Researcher: The target is a class II glutamine amidotransferase from Nocardia cyriacigeorgica, possibly just one domain: MGRPPPADALRLLLTAVLAHAPAARLNFLLGDGSTIWATAWEHALSALVTDDYAIVASEPYDADPRWRPIPEHSLVCAAPGRLTIEPLDRAVNE

The starting binder is a nanobody, numbered sequentially along its chain: DVQLVESGGGLVQPGGSLRLSCAYSGSGHILEYMDWYRQAPGKERELVAGITVSRTGGADSTNYADSVKGRFTISRDSAKNTVYLQMNSLKPEDTAVYYCNAFLKKNGIKELYWGQGTQVTVSS

The two are predicted to dock like this:
């Protein structure tokens, strides 16, 4: 299997887009049916993760207190019961 | 390796009180938020209370399920890496396994962790 992991693929895609359109404001989402990978780049992103399901959306669509805003320039991996957020830029401090 | 350790569960009479603790271990981990969930037999796991740490140094934000408002209080002691759930005026309907769910940051990466749960039984 020579394909990059989904997170690496999104990093590469975002890098390529920004090389040609540095002022781009967009989020990428990729899912495999159980896991969602997403980038937050100059466009709002929020996640809701419970033990049962994971949702990633531009903005919360209800008042559930578990909706978490995703920081700008972040890579998100979400699945039922699992959420990871890491910087797309080189991490220094959050 | 991060570990979440719940404690403080047990058997209590209706109207009684318990305080649950969730301690997280791990050098350099910073708490972003912690939720308490519970699961009664035959029911889905449900959110009970949550605390979100203020990033600006102000008061932490808290939220509660309607069924526990006024009876339960979530709080934290940052020096001990521990979040508490004070449960007062307990009812048989509060009988469940209680789980903590922490979102922790280390080295710029934030990740969810789950405890193994502690049993609370409210019975006359």
């Amino acid at each position: 299997m020579g394909r990059p992991p989904p997170a690496d693929a999104l990093r590469l895609l975002l890098t390529a887009v920004l090389a040609h359109a540095p002022a781009a404001r967009l989020n990428f989402l990729l899912g495999d049916g159980s896991t969602i990978w997403a980038t937050a780049w100059e466009h709002a992103l929020s996640a809701l993760v419970t033990d049962d399901y994971a949702i990633v959306a531009s903005e919360p669509y209800d008042a559930d207190p578990r909706w978490r805003p995703i920081p700008e320039h972040s890579l998100v991996c979400a699945a039922p019961g699992r959420l990871t957020i890491e910087p797309l830029d080189r991490a220094v401090n959050e | 390796d991060v570990q979440l350790v719940e404690s403080g569960g047990g058997l209590v009479q209706p109207g009684g009180s318990l305080r649950l603790s969730c301690a997280y271990s791990g050098s350099g981990h910073i708490l972003e938020y912690m939720d308490w969930y519970r699961q009664a037999p035959g029911k889905e796991r449900e959110l009970v209370a949550g605390i979100t740490v203020s990033r600006t140094g102000g008061a932490d934000s808290t939220n509660y399920a309607d069924s526990v408002k006024g009876r339960f209080t979530i709080s934290r002691d940052s020096a001990k890496n521990t979040v508490y759930l004070q449960m007062n005026s307990l009812k048989p309907e509060d009988t469940a396994v209680y789980y903590c769910n922490a979102f922790l940051k280390k080295n710029g990466i934030k990740e969810l962790y789950w405890g193994q749960g502690t049993q609370v039984t409210v019975s006359s």

How does it sit?

Modeller: Its CDR3 runs along a target strand, with Lys110 and Leu112 making backbone hydrogen bonds to target Ile85 and Leu83. Binder Tyr33, Asp35 and Thr52 gather around target Arg68, while framework residues meet target Asp51, Pro65 and Arg66. Every structure and outcome here is a computed prediction, not a laboratory measurement.

Researcher: Could Asn107 to Phe, in CDR3, give a tighter hold?

Modeller: No, the predicted hold is looser. Asn107 has no steady contact, and the ring only grazes target Val92, so it probably stays exposed with little to gain.

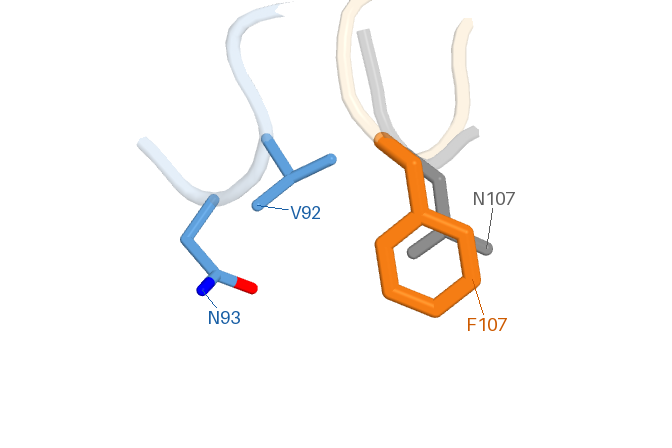
Asn107 to Phe near target Val92 and Asn93, with the old side chain gray, the new one orange and target residues blue. Throughout, dashed lines are the polar contacts of just the one model drawn; only those that persist from model to model count as bonds in the text.

Researcher: Does Leu112 to Asp weaken or strengthen binding?

Modeller: It greatly weakens predicted binding. Leucine packs against target Arg82 and Leu83, whereas the aspartate variant has no reliable placement. Burying a charge there is probably costly.

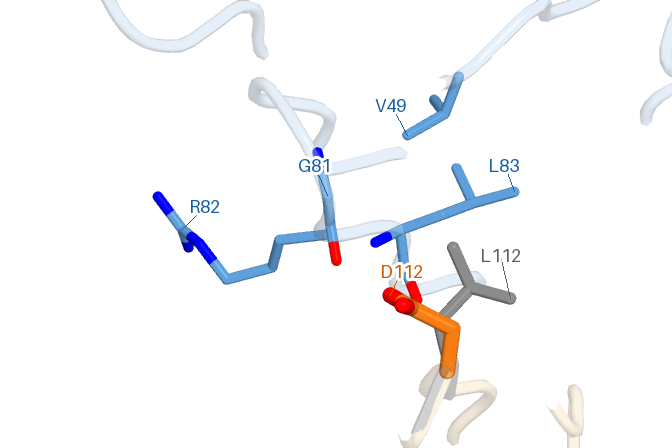
Leu112 to Asp, overlaid on the parent pose, with target Val49, Arg82 and Leu83.

Researcher: Does Lys110 to Glu, in CDR3, improve on the parent sequence?

Modeller: No, predicted binding declines sharply, and the pose becomes uncertain. Glutamate could make the same backbone bond to target Ile85, so the reversed charge may be responsible, perhaps through repulsion from target Glu94.

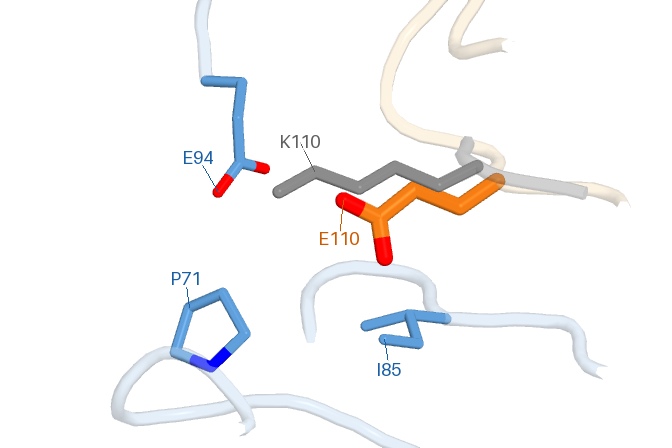
Lys110 to Glu, overlaid on the parent pose, with target Pro71, Ile85 and Glu94.

Researcher: How does Leu112 to Asn alter the interaction?

Modeller: The modelled interaction is greatly diminished, with no dependable pose. Asparagine is neutral and near leucine's size, which suggests that polarity alone is enough to spoil the packing on target Leu83.

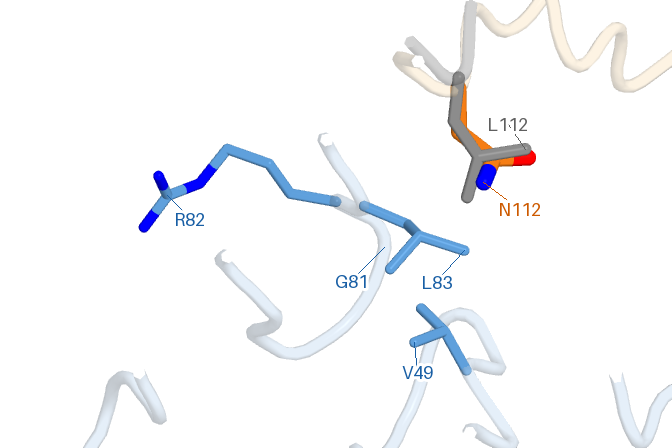
Leu112 to Asn, overlaid on the parent pose, with target Val49, Arg82 and Leu83.

Researcher: Could Glu111 to Met, in CDR3, tighten the hold?

Modeller: No, the predicted hold is far looser, and the variant cannot be placed with confidence. Glu111 only brushes target Leu83 and Thr84, so its contacts don't explain the loss.

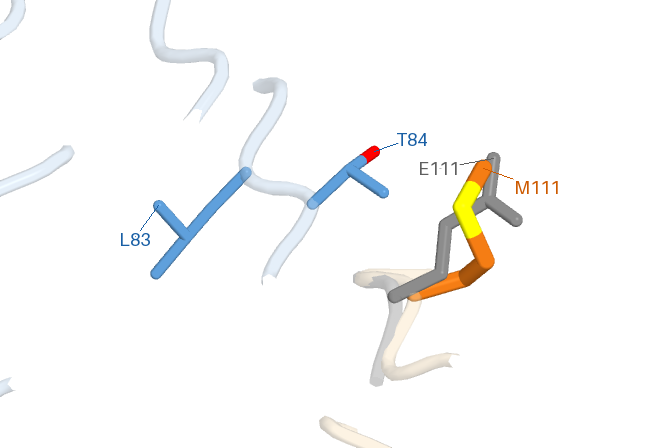
Glu111 to Met, overlaid on the parent pose, with target Leu83 and Thr84.

Researcher: Does Tyr33 to Trp, in CDR1, weaken or strengthen binding?

Modeller: It strengthens predicted binding, and this variant becomes the parent sequence. Both rings lie against target Arg68, but tryptophan's broader face may suit the arginine's flat, charged end better.

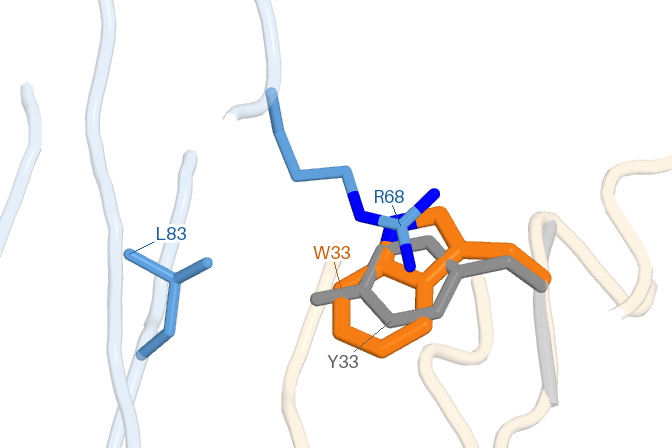
Tyr33 to Trp, with target Arg68 and Leu83.

Researcher: Is binding improved over that parent by Leu112 to Tyr?

Modeller: No, predicted binding falls steeply, with no trustworthy pose. The ring may be too bulky or rigid for the space leucine fills against target Arg82 and Leu83.

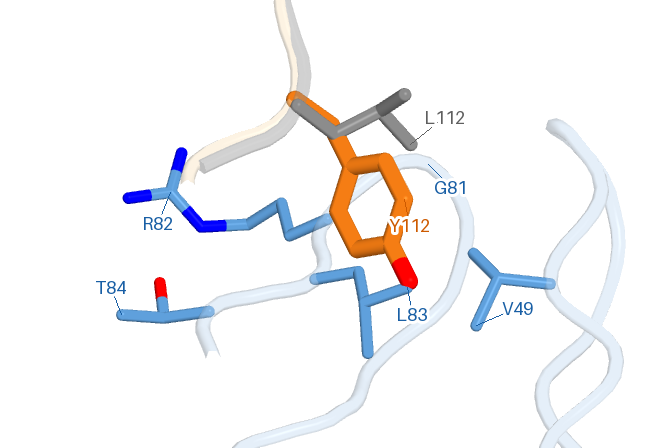
Leu112 to Tyr, overlaid on the parent pose, with target Val49, Arg82 and Leu83.

Researcher: What does Gly108 to Ala, in CDR3, do to the interaction?

Modeller: It enhances the modelled interaction, so Ala108 joins Trp33 in the parent sequence. Glycine only skims the target around Pro87, while the added methyl packs on that proline, which may help in this setting.

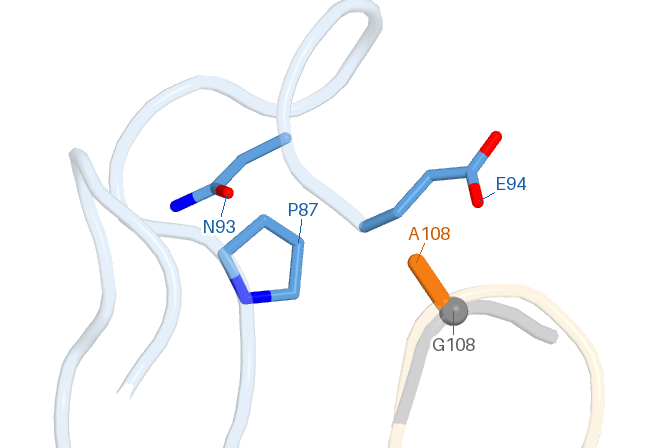
Gly108 to Ala, with target Pro87, Asn93 and Glu94.

Researcher: Could Thr52 to Ser in CDR2, together with Ile109 to Val and Glu111 to Tyr in CDR3, give a tighter hold?

Modeller: No, the predicted hold is much looser, and no pose is convincing. In the parent, Thr52 hydrogen-bonds to target Arg68, and the other two lightly touch the target strand. Replacing Glu111 is suspect given the methionine result, but the edits cannot be separated.

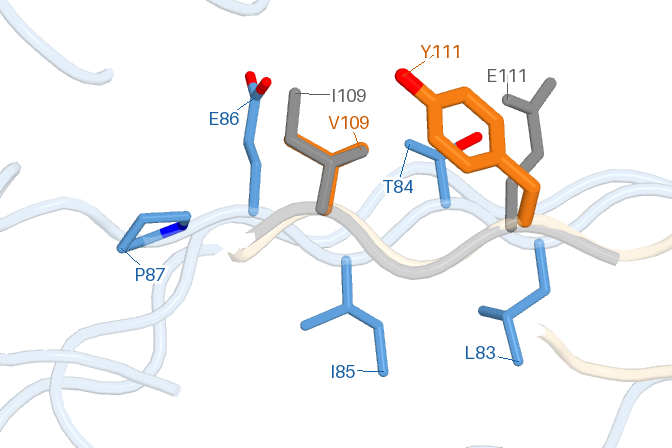
Ile109 to Val and Glu111 to Tyr, overlaid on the parent pose, with target Leu83 through Pro87.

Researcher: Does Glu32 to Gln, in CDR1, weaken or strengthen binding?

Modeller: It weakens predicted binding severely. Glu32 has no stable contact, yet this variant adopts a different pose, with glutamine just reaching target Pro69. The local contacts don't account for that shift.

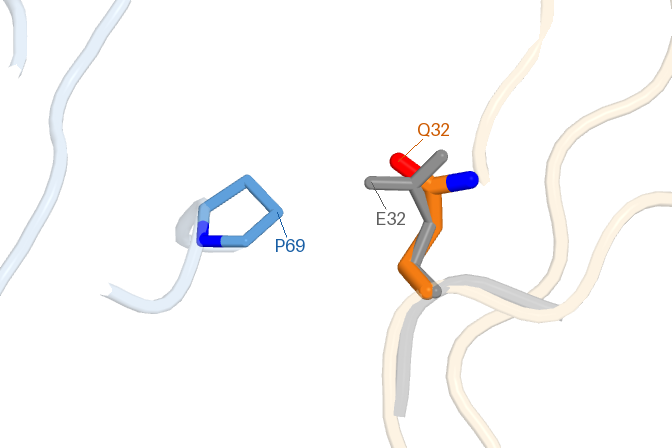
Glu32 to Gln near target Pro69, with the old binder overlaid on the new pose.

Researcher: Does Ile109 to Thr improve on the parent sequence?

Modeller: No, predicted binding declines heavily. Both side chains make only glancing contact with target Thr84, Ile85 and Glu86. Threonine offers less nonpolar surface and gains no hydrogen bond, but that hardly explains so large a drop.

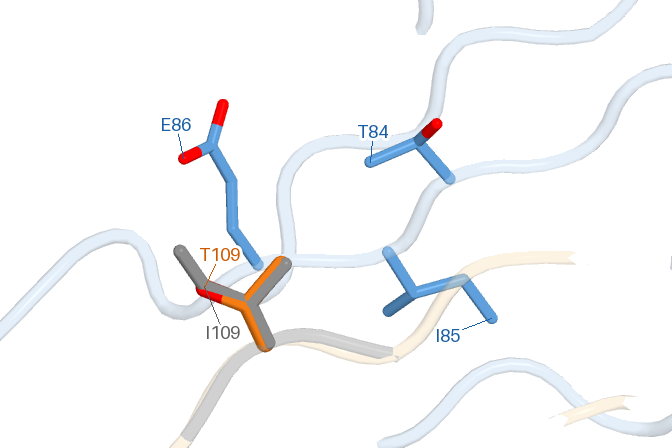
Ile109 to Thr, with target Thr84, Ile85 and Glu86.

Researcher: How do Trp33 to Asp, Ile109 to Val and Lys110 to Tyr together alter the interaction?

Modeller: The predicted interaction is enhanced, and all three enter the parent sequence. Asp33 replaces ring packing with a salt bridge to target Arg68, and Val109 settles against target Glu86. Tyr110 keeps the backbone bond and adds packing on target Pro71 and Ile85.

Elsewhere, binder Phe103 gains packing on target Arg68, and binder Trp114 on target Gly81. Binder Asp35 and Thr52 lose their bonds to Arg68, and binder Arg45 its salt bridge to target Asp51. No single edit can take the credit.

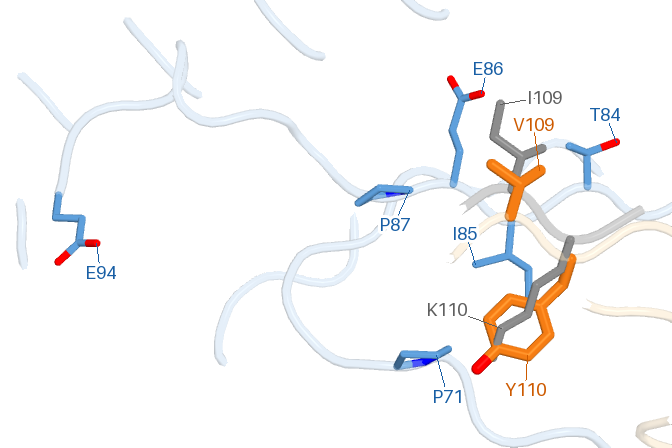
Lys110 to Tyr and Ile109 to Val, with target Pro71, Ile85 and Glu86.

Researcher: Could Leu112 to Gln give a tighter hold?

Modeller: No, a far looser one is predicted. Glutamine keeps its packing and backbone bond with target Leu83 and adds a hydrogen bond there, but loses the parent's packing on target Val49 and Arg82. Binder Arg45 regains its salt bridge, while Trp114 loses its packing on target Gly81. Polar bonds apparently cannot replace leucine's fit.

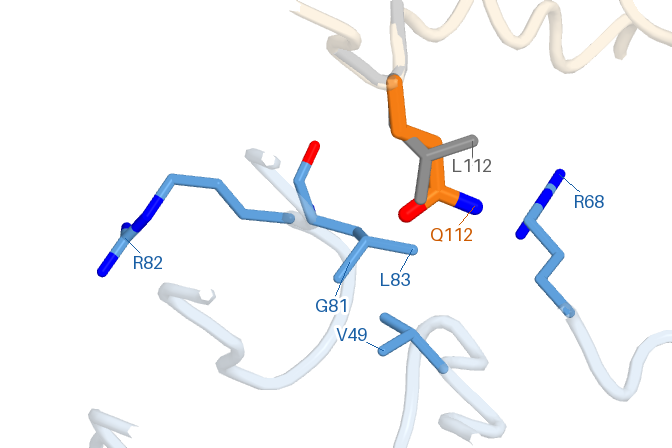
Leu112 to Gln, with target Val49, Arg82 and Leu83.

Researcher: Does taking Ala108 back to Gly weaken or strengthen binding?

Modeller: Neither; predicted binding is steady, and the parent keeps alanine. Packing on target Pro87 fades to a light touch, so the methyl seems to matter less in this sequence, perhaps because neighbouring residues now support the loop.

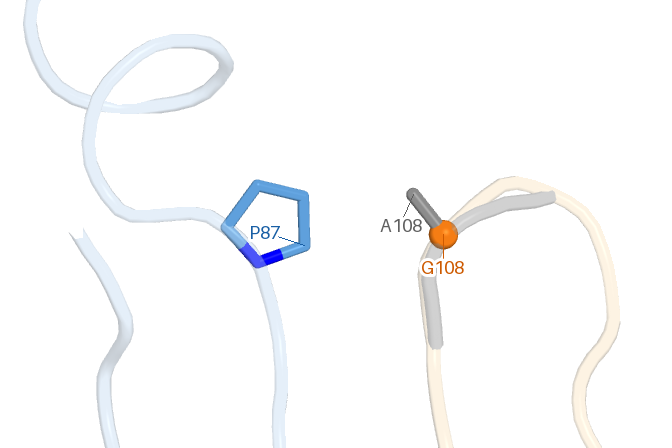
Ala108 to Gly, with target Pro87.

Researcher: Is binding better than the parent's with Val109 to Arg?

Modeller: No, predicted binding is on a par, so valine stays. Arginine trades packing on target Glu86 for a salt bridge to it and packs on target Thr84. Binder Glu111 also packs on Thr84, while Leu112 loses its packing on target Arg82. These changes may cancel out.

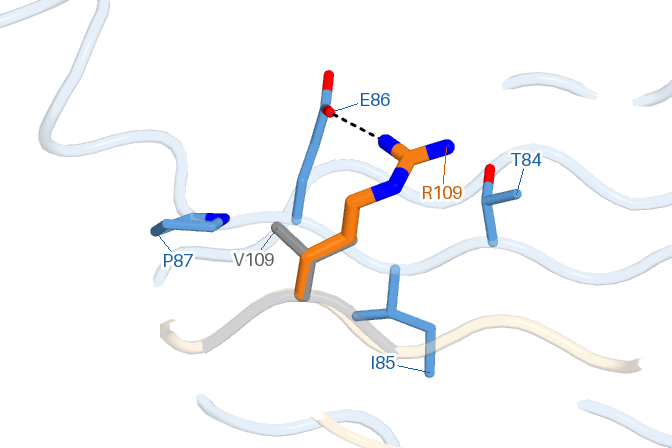
Val109 to Arg, with target Thr84 and Glu86.

Researcher: How does Tyr110 to Phe alter the interaction?

Modeller: It leaves the modelled interaction essentially unaltered, and tyrosine is retained. Both rings pack on target Pro71 and Ile85 with the backbone bond intact, so the hydroxyl appears dispensable.

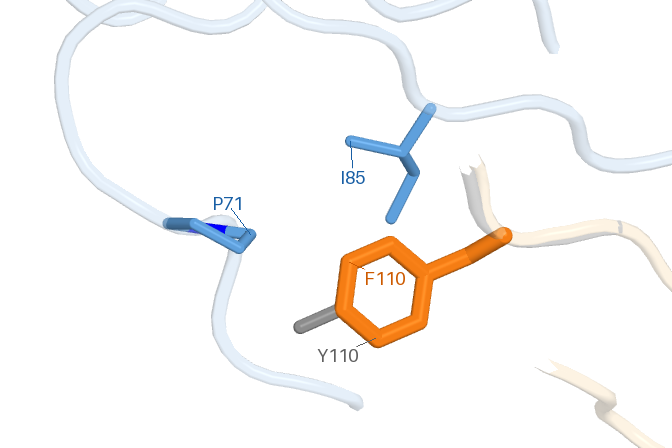
Tyr110 to Phe, with target Pro71 and Ile85.

Researcher: Could Asp33 to Pro tighten the hold?

Modeller: No, the predicted hold is much looser, without a reliable pose. Proline offers target Arg68 neither a negative charge nor an aromatic face, and may also distort the binder's backbone.

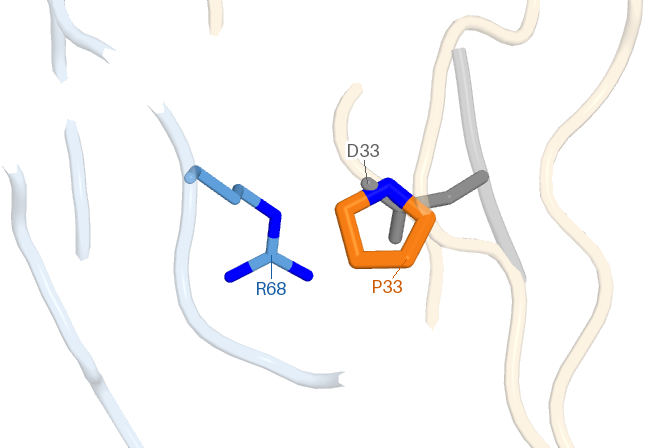
Asp33 to Pro, overlaid on the parent pose, with target Arg68.

Researcher: Which design is best overall?

Modeller: The one carrying Tyr33 to Asp, Gly108 to Ala, Ile109 to Val and Lys110 to Tyr. Its predicted binding is far better than the starting design's, and its interface is modelled with confidence.

Its sequence is: DVQLVESGGGLVQPGGSLRLSCAYSGSGHILEDMDWYRQAPGKERELVAGITVSRTGGADSTNYADSVKGRFTISRDSAKNTVYLQMNSLKPEDTAVYYCNAFLKKNAVYELYWGQGTQVTVSS

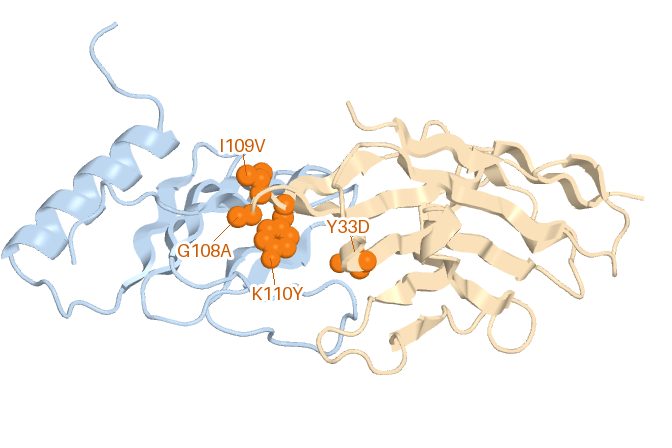
The final complex, with the target pale blue, the binder pale orange and side chains that differ from the start as orange spheres.

Researcher: What does this target want from a binder?

Modeller: The predictions favor a CDR3 paired by backbone bonds with target Leu83 and Ile85. Leucine is preferred at binder position 112, against target Val49, Arg82 and Leu83, and tyrosine or phenylalanine suits 110, over target Pro71 and Ile85. Target Arg68 takes aspartate or an aromatic ring at binder position 33. Valine or arginine serves at 109, and alanine's benefit at 108 depends on context. Binder Phe103 and framework residues Tyr37, Arg45, Leu47, Asn63 and Trp114 supply further contacts, though no variant tests them.

The predictions disfavor polar or bulky replacements for Leu112, glutamate at 110, threonine at 109, phenylalanine at 107 and proline at 33. They also favor keeping binder Glu32 and Glu111, even though neither makes much contact with the target.